Client: The target is CheW from Thermotogota: MAEQKIFEVFVFSIGDQEMAFDIEYVSMVIDKAEITPVPRSKPTVLGVMNLRGRIVPVISLPKLLGLQDSASEEVGKIVVVNWEEIEAGFAVSKVKGVTRCSIEEVEKLYKLDKFGEKCKGIIKKGDELIVYLSLDKILEELTAAYEHV

The starting minibinder is: MSEAIRRKLRGLNPRARHYLLVLILLPPGLADAIDRIGLHFIEDPDMTFEAHKRRYPEAELLFGLPGDDGYMQWIAEIREDDGTIHFYIKPDQ

The two are predicted to dock like this:
């Protein structure tokens, strides 16, 4: 067998679907936060929160991914990420934690058309299927106000 | 992130996070206006929305932080003046 390249991801769920970000971008998980709604904000934005004196946007990951939002109408957990100059919180249903993966466990043939570039592939861990998300593409889309539609 | 946004951010350090916050929060048409007009910082930590609105009567509160009677610890607001949109925000503490 070829040598496996091991990496770590942060696993969470949206409804029944397990998903993951690369661990290096995840800074913390918040159990509860007061989210202040922002008038005129995008539909995917739940509002802002005060995180240790910083104003951090909170985004509905189900809405951003175009999923049916029956399980996440209430904010369960907030996964806070940092990428370049961006700090943002993603509302998710549940958090599972860090999982070690190998590149051989990533099936790129299962890229879901509905997620487009936001999905890197599917991580197969035995019988578990984890949607492997591209956080940088997600954050680039969120800041694409000057890009063409 | 586009090169245009990266160039803008380099000119805004250390306040790049606030600019990105507005881009993430607001619809594209409204966010594009920021590139042409001011992202203004409220440097007085004790400023209240009421005091700010007396200076700028057309100001519309976007949000404030809890814990103060005025809820003006962190203010993001829109002020429209002759088709120009201004955003006022308190810097991070």
């Amino acid at each position: 067998m070829a040598e496996q390249k091991i990496f770590e991801v942060f696993v969470f769920s949206i409804g029944d679907q397990e998903m993951a970000f690369d661990i290096e971008y995840v800074s913390m998980v918040i159990d509860k936060a007061e989210i202040t709604p922002v008038p005129r904000s995008k539909p995917t934005v739940l509002g802002v929160m005060n995180l240790r004196g910083r104003i951090v946007p909170v985004i509905s990951l189900p809405k951003l991914l175009g999923l049916q939002d029956s399980a996440s109408e209430e904010v369960g957990k907030i996964v806070v990420v940092n990428w370049e100059e961006i700090e943002a919180g993603f509302a998710v249903s549940k958090v599972k934690g860090v999982t070690r993966c190998s590149i051989e466990e990533v099936e790129k043939l299962y890229k879901l058309d509905k997620f487009g570039e936001k999905c890197k592939g599917i991580i197969k861990k035995g019988d578990e299927l984890i949607v492997y998300l591209s956080l940088d593409k997600i954050l680039e889309e969120l800041t694409a106000a000057y890009e063409h539609v | 992130m586009s090169e245009a946004i990266r160039r803008k951010l380099r000119g805004l350090n250390p306040r790049a996070r606030h600019y990105l916050l507005v881009l993430i929060l607001l619809p594209p048409g409204l966010a594009d206006a920021i590139d042409r007009i001011g992202l203004h910082f409220i440097e007085d930590p004790d400023m209240t929305f009421e005091a700010h609105k007396r200076r700028y009567p057309e100001a519309e509160l976007l949000f404030g932080l809890p814990g103060d009677d005025g809820y003006m610890q962190w203010i993001a607001e829109i002020r429209e003046d002759d088709g120009t949109i201004h955003f006022y925000i308190k810097p991070d503490q």

Consultant: All structures and outcomes here are computed predictions, not measurements, and real binding may differ.

Client: The first round is F63A. The binder's F63, on strand 2, rests against target V38, V48 and I55.

Consultant: Predicted affinity is much higher, and this becomes the template. A63 keeps only target V48 and the binder shifts, its R17 forming a salt bridge with target E85 and its H18 hydrogen bonding to target I55's backbone. The ring probably obstructs this better seating.

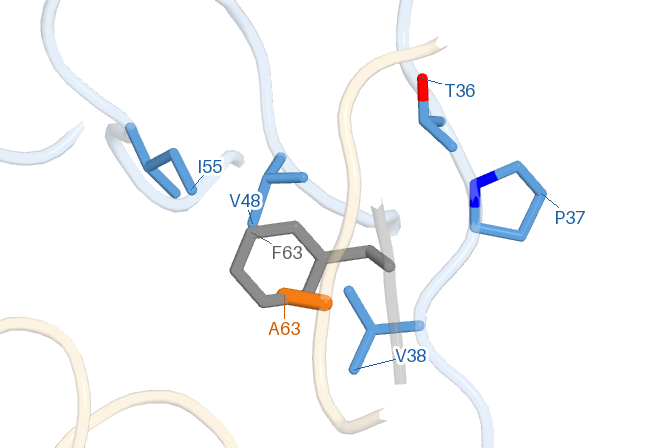
F63A, with the old side chain gray, the new one orange, and target residues including V38, V48 and I55 blue. Dashes in these pictures mark polar contacts in a single prediction; the description keeps to bonds found in a majority of the models.

Client: What about A63W, replacing that alanine beside target V48?

Consultant: Computed binding goes down sharply. Tryptophan reaches target T36, V48 and I55, but binder L26 leaves target P57. Both aromatics seem too bulky here, despite touching more than alanine does.

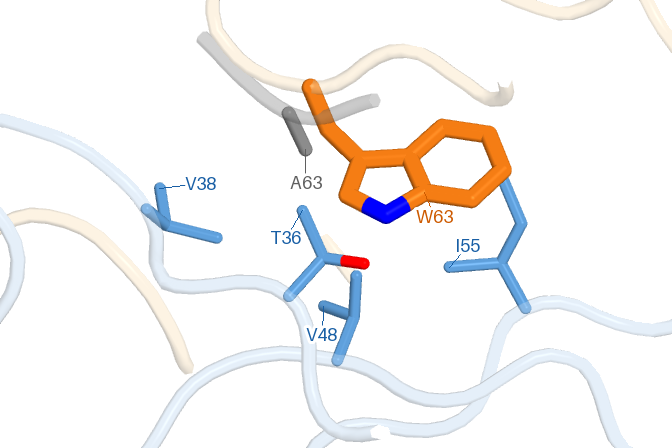
A63W beside target T36, V48 and I55.

Client: A31L changes a binder loop residue touching target A145.

Consultant: Predicted affinity is lower. Leucine meets target A144 instead, while binder L26 and D32 lose target P57 and A145, respectively. The larger side chain may nudge the loop away.

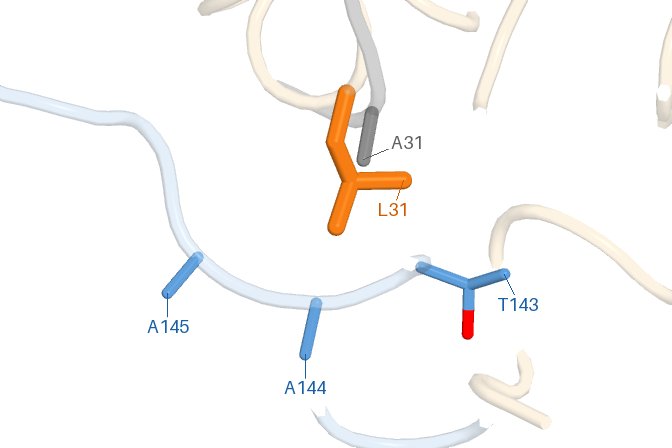
A31L near target T143, A144 and A145.

Client: On helix 2, the binder's L25 lies against target P57 and L142. How does L25A fare?

Consultant: Computed binding falls steeply, and the binder can no longer be placed reliably. That suggests the leucine is a hydrophobic anchor.

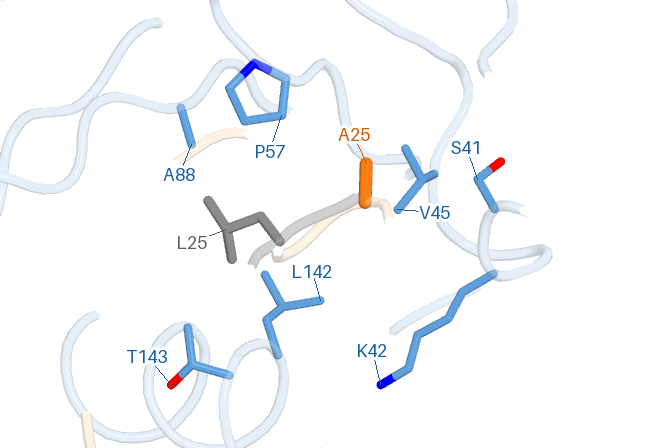
L25A with target P57, L142 and T143.

Client: And L25V, at that same contact?

Consultant: Predicted affinity is lower, though less drastically. Valine holds target P57 but misses L142, so spanning this patch apparently takes leucine's length.

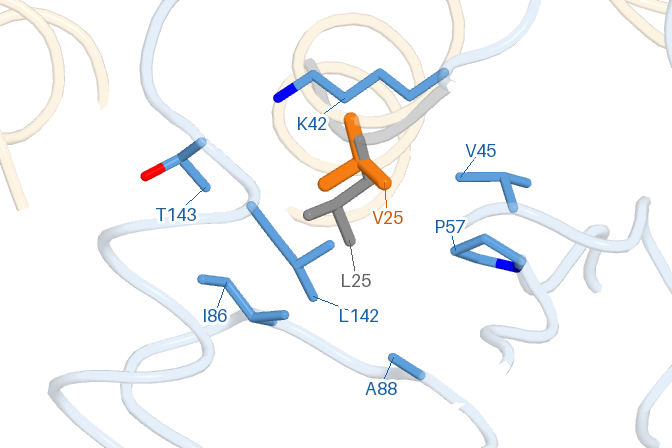
L25V with target P57, L142 and T143.

Client: On strand 3, the binder's Q73 hydrogen bonds to target N50 and touches I55. What does Q73V do?

Consultant: It leaves predicted affinity far lower, with no dependable bound arrangement. Valine's side chain cannot hydrogen bond, which may be the cause.

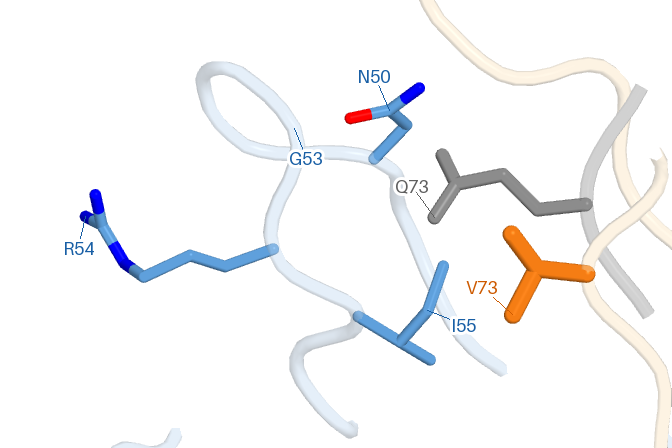
Q73V near target N50 and I55.

Client: H18I swaps a helix 2 histidine that touches target R54 and bonds to target I55's backbone.

Consultant: Computed binding goes a long way down. Isoleucine finds no lasting contact, the binder shifts, and its R6 loses a salt bridge to target E84. Histidine's hydrogen bond likely helps align the helix.

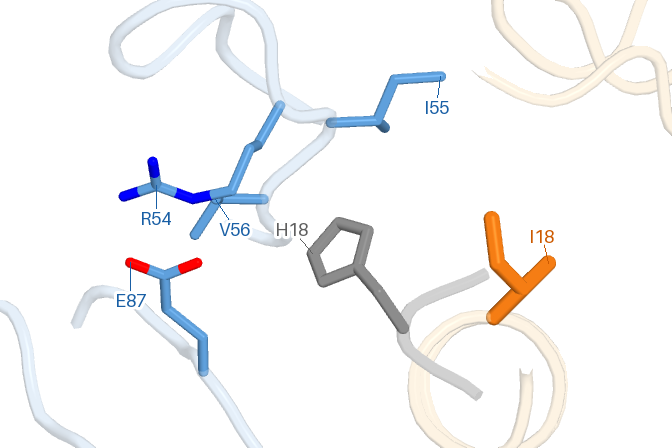
H18I beside target R54, I55 and V56.

Client: The binder's L65, on strand 2, covers target V48, M49, N50 and I55. What happens with L65R?

Consultant: Predicted affinity is much lower. Arginine retains only target N50, and new contacts elsewhere do not compensate. A charge probably suits this largely nonpolar patch poorly.

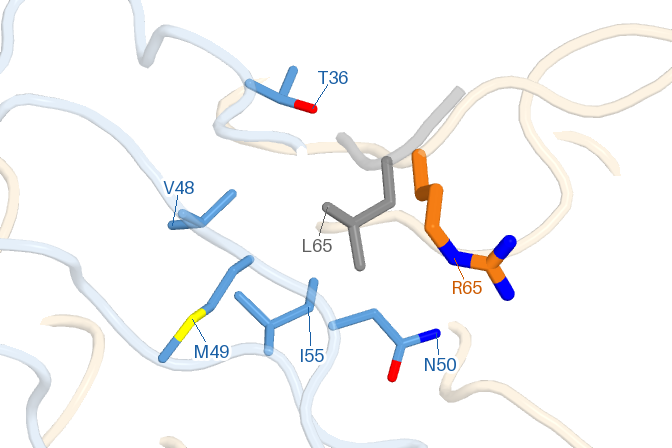
L65R with target V48, M49, N50 and I55.

Client: How about L26K? This helix 2 leucine touches target V48 and P57, and shares a backbone hydrogen bond with target K42.

Consultant: There is a large drop in computed binding, and the binder's placement becomes uncertain. Lysine has the same backbone, so the likely cost is burying its charge.

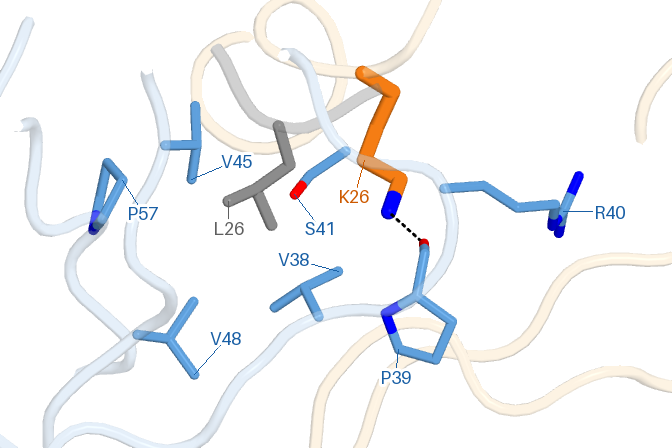
L26K among target V45, V48 and P57.

Client: I75F alters a strand 3 residue resting on target I55.

Consultant: Predicted affinity ends up far lower. Phenylalanine makes no stable contact, and the binder moves, breaking its R17 salt bridge and H18 hydrogen bond. The ring may not fit.

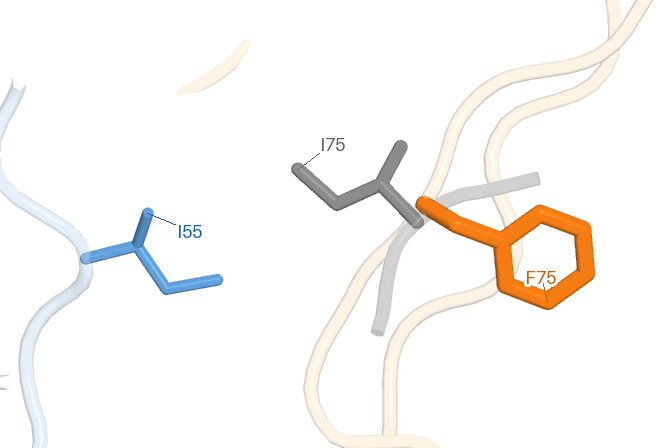
I75F beside target I55.

Client: Y71H is also on strand 3, where the tyrosine has no consistent target contact.

Consultant: Computed binding goes up, so Y71H joins F63A in the template. Histidine has no consistent contact either, but binder D68 gains hydrogen bonds to target N50 and the G53 backbone. The benefit seems indirect, perhaps from repositioning the neighboring strand.

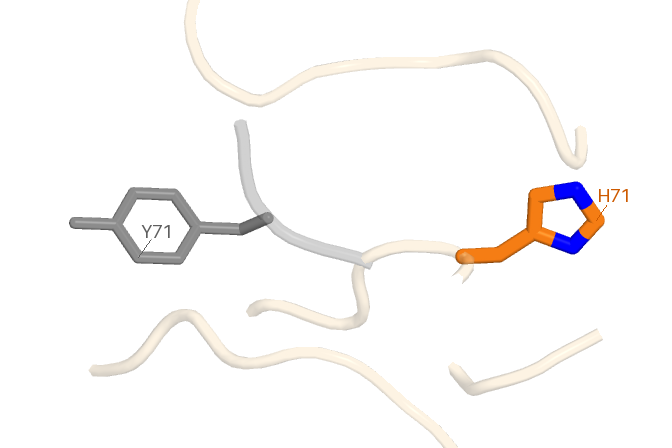
Y71H, with the old binder laid onto the new pose and no target residue close enough to draw.

Client: Then G67A, on strand 2, where the glycine just grazes target N50?

Consultant: Predicted affinity is essentially unchanged, and the template keeps glycine. Alanine brushes the same residue, its methyl apparently tolerated but adding little.

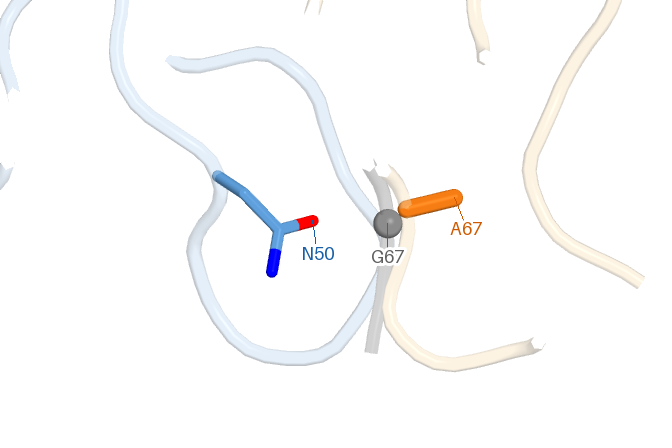
G67A near target N50.

Client: Next door, the binder's D68 bonds to target N50 and G53 and leans on R52. What does D68E give?

Consultant: Computed binding stays about level, so aspartate remains. Glutamate keeps those contacts and adds a hydrogen bond to target R52's backbone, a gain perhaps offset by its greater flexibility.

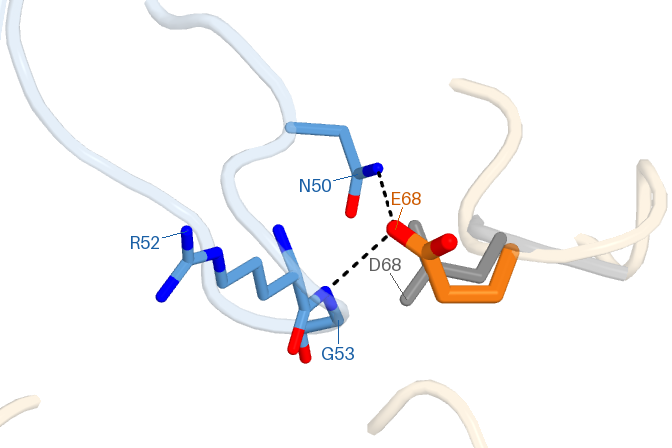
D68E with target N50, R52 and G53.

Client: Q73F returns to the glutamine that bonds to target N50 and touches I55.

Consultant: Predicted affinity is much lower. The ring touches target I55 but cannot supply the hydrogen bond, and binder H18, L26 and L65 also lose contacts. Together with Q73V, this points to a need for the polar amide.

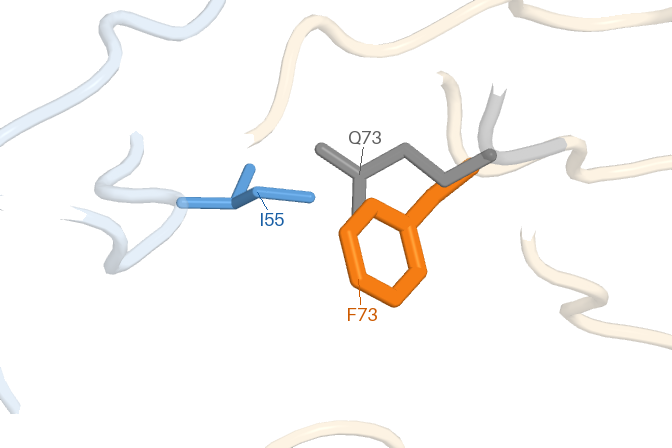
Q73F beside target I55, with the old binder laid onto the new pose.

Client: And I75Y, at the isoleucine lying against target I55?

Consultant: Computed binding drops heavily. Tyrosine keeps that contact, but the binder shifts, pulling its A31 and D32 off target A145. As with phenylalanine, the ring probably displaces the binder.

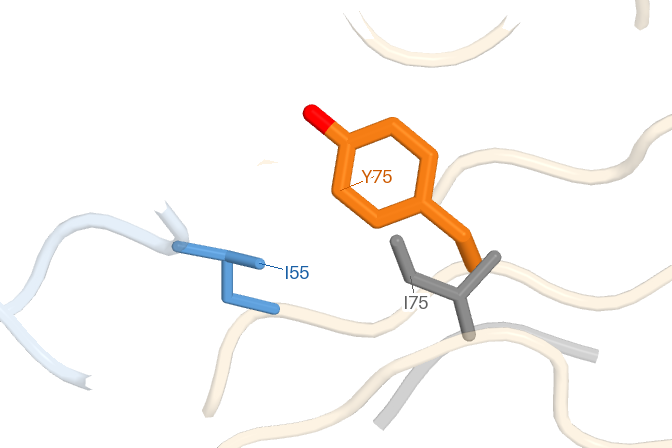
I75Y beside target I55.

Client: L65I swaps the leucine over target V48, M49, N50 and I55 for its isomer.

Consultant: Predicted affinity hardly moves, and leucine stays. Isoleucine gives up target V48, which binder A63 picks up, so the patch appears to remain covered.

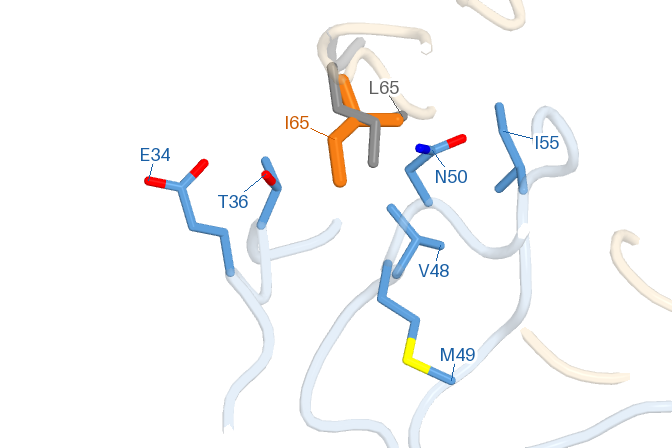
L65I with target V48, M49, N50 and I55.

Client: What about L65K, over those same target residues?

Consultant: Computed binding goes far down. Lysine hydrogen bonds to target T36 and the E34 backbone, but leaves N50 and I55. As with arginine, polar gains seemingly cannot replace a hydrophobic fit.

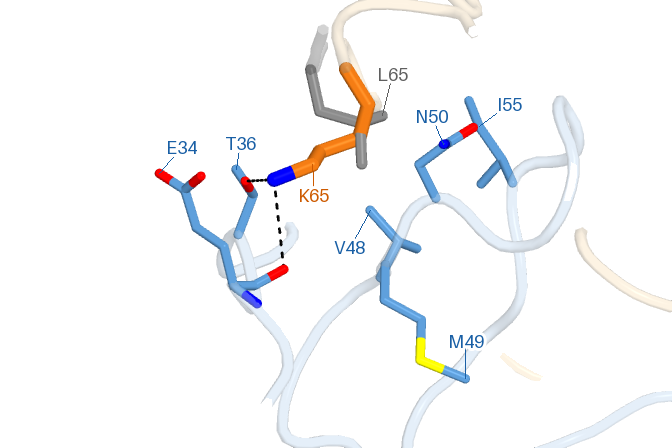
L65K among target E34, T36, V48 and M49.

Client: P27F changes the loop after helix 2, where proline only skims target R40, S41 and K42.

Consultant: Predicted affinity is higher, and the swap enters the template. Phenylalanine settles against target V38, R40 and S41, plausibly covering surface that proline leaves open. Binder L25 gains a backbone hydrogen bond to target K42, and binder E60 a salt bridge to target R40, although binder R79 brings a like charge near that arginine.

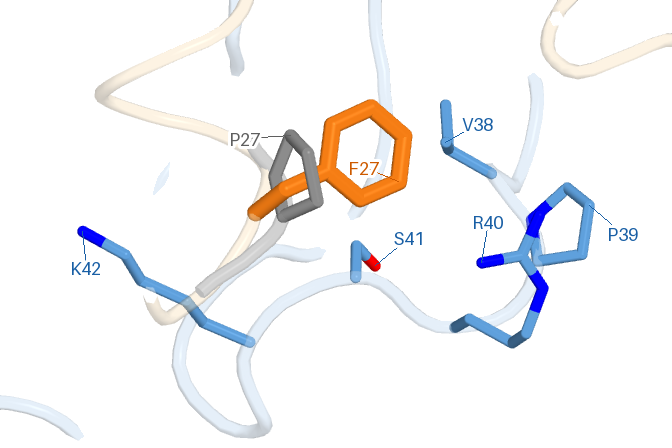
P27F with target V38, R40, S41 and K42.

Client: Which design comes out best overall?

Consultant: F63A+Y71H+P27F, with a confidently modelled interface and much higher predicted affinity than the start: MSEAIRRKLRGLNPRARHYLLVLILLFPGLADAIDRIGLHFIEDPDMTFEAHKRRYPEAELLAGLPGDDGHMQWIAEIREDDGTIHFYIKPDQ

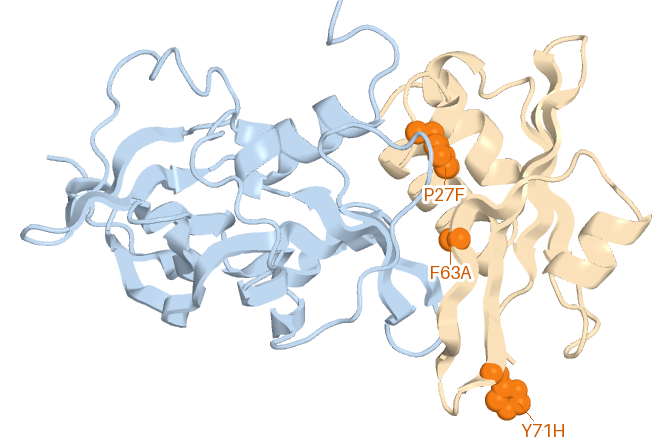
The final complex, with the target pale blue, the binder pale orange and side chains that differ from the start as orange spheres.

Client: So what does this target want from a binder?

Consultant: The predictions favor aliphatic side chains on the target's V48, I55, P57 and L142 surface: leucine at binder positions 25 and 26, leucine or isoleucine at 65, and isoleucine at 75. Alongside, they favor hydrogen bonds to target N50 and the G53 and I55 backbone, supplied by binder H18, Q73 and either acidic residue at 68. They also prefer a small residue at binder position 63, phenylalanine at 27 and, apparently indirectly, histidine at 71.

In the binder, they argue against aromatic rings at 63 or 75, positive charges at 26 or 65, nonpolar replacements at 18 or 73, shortening L25 and enlarging A31.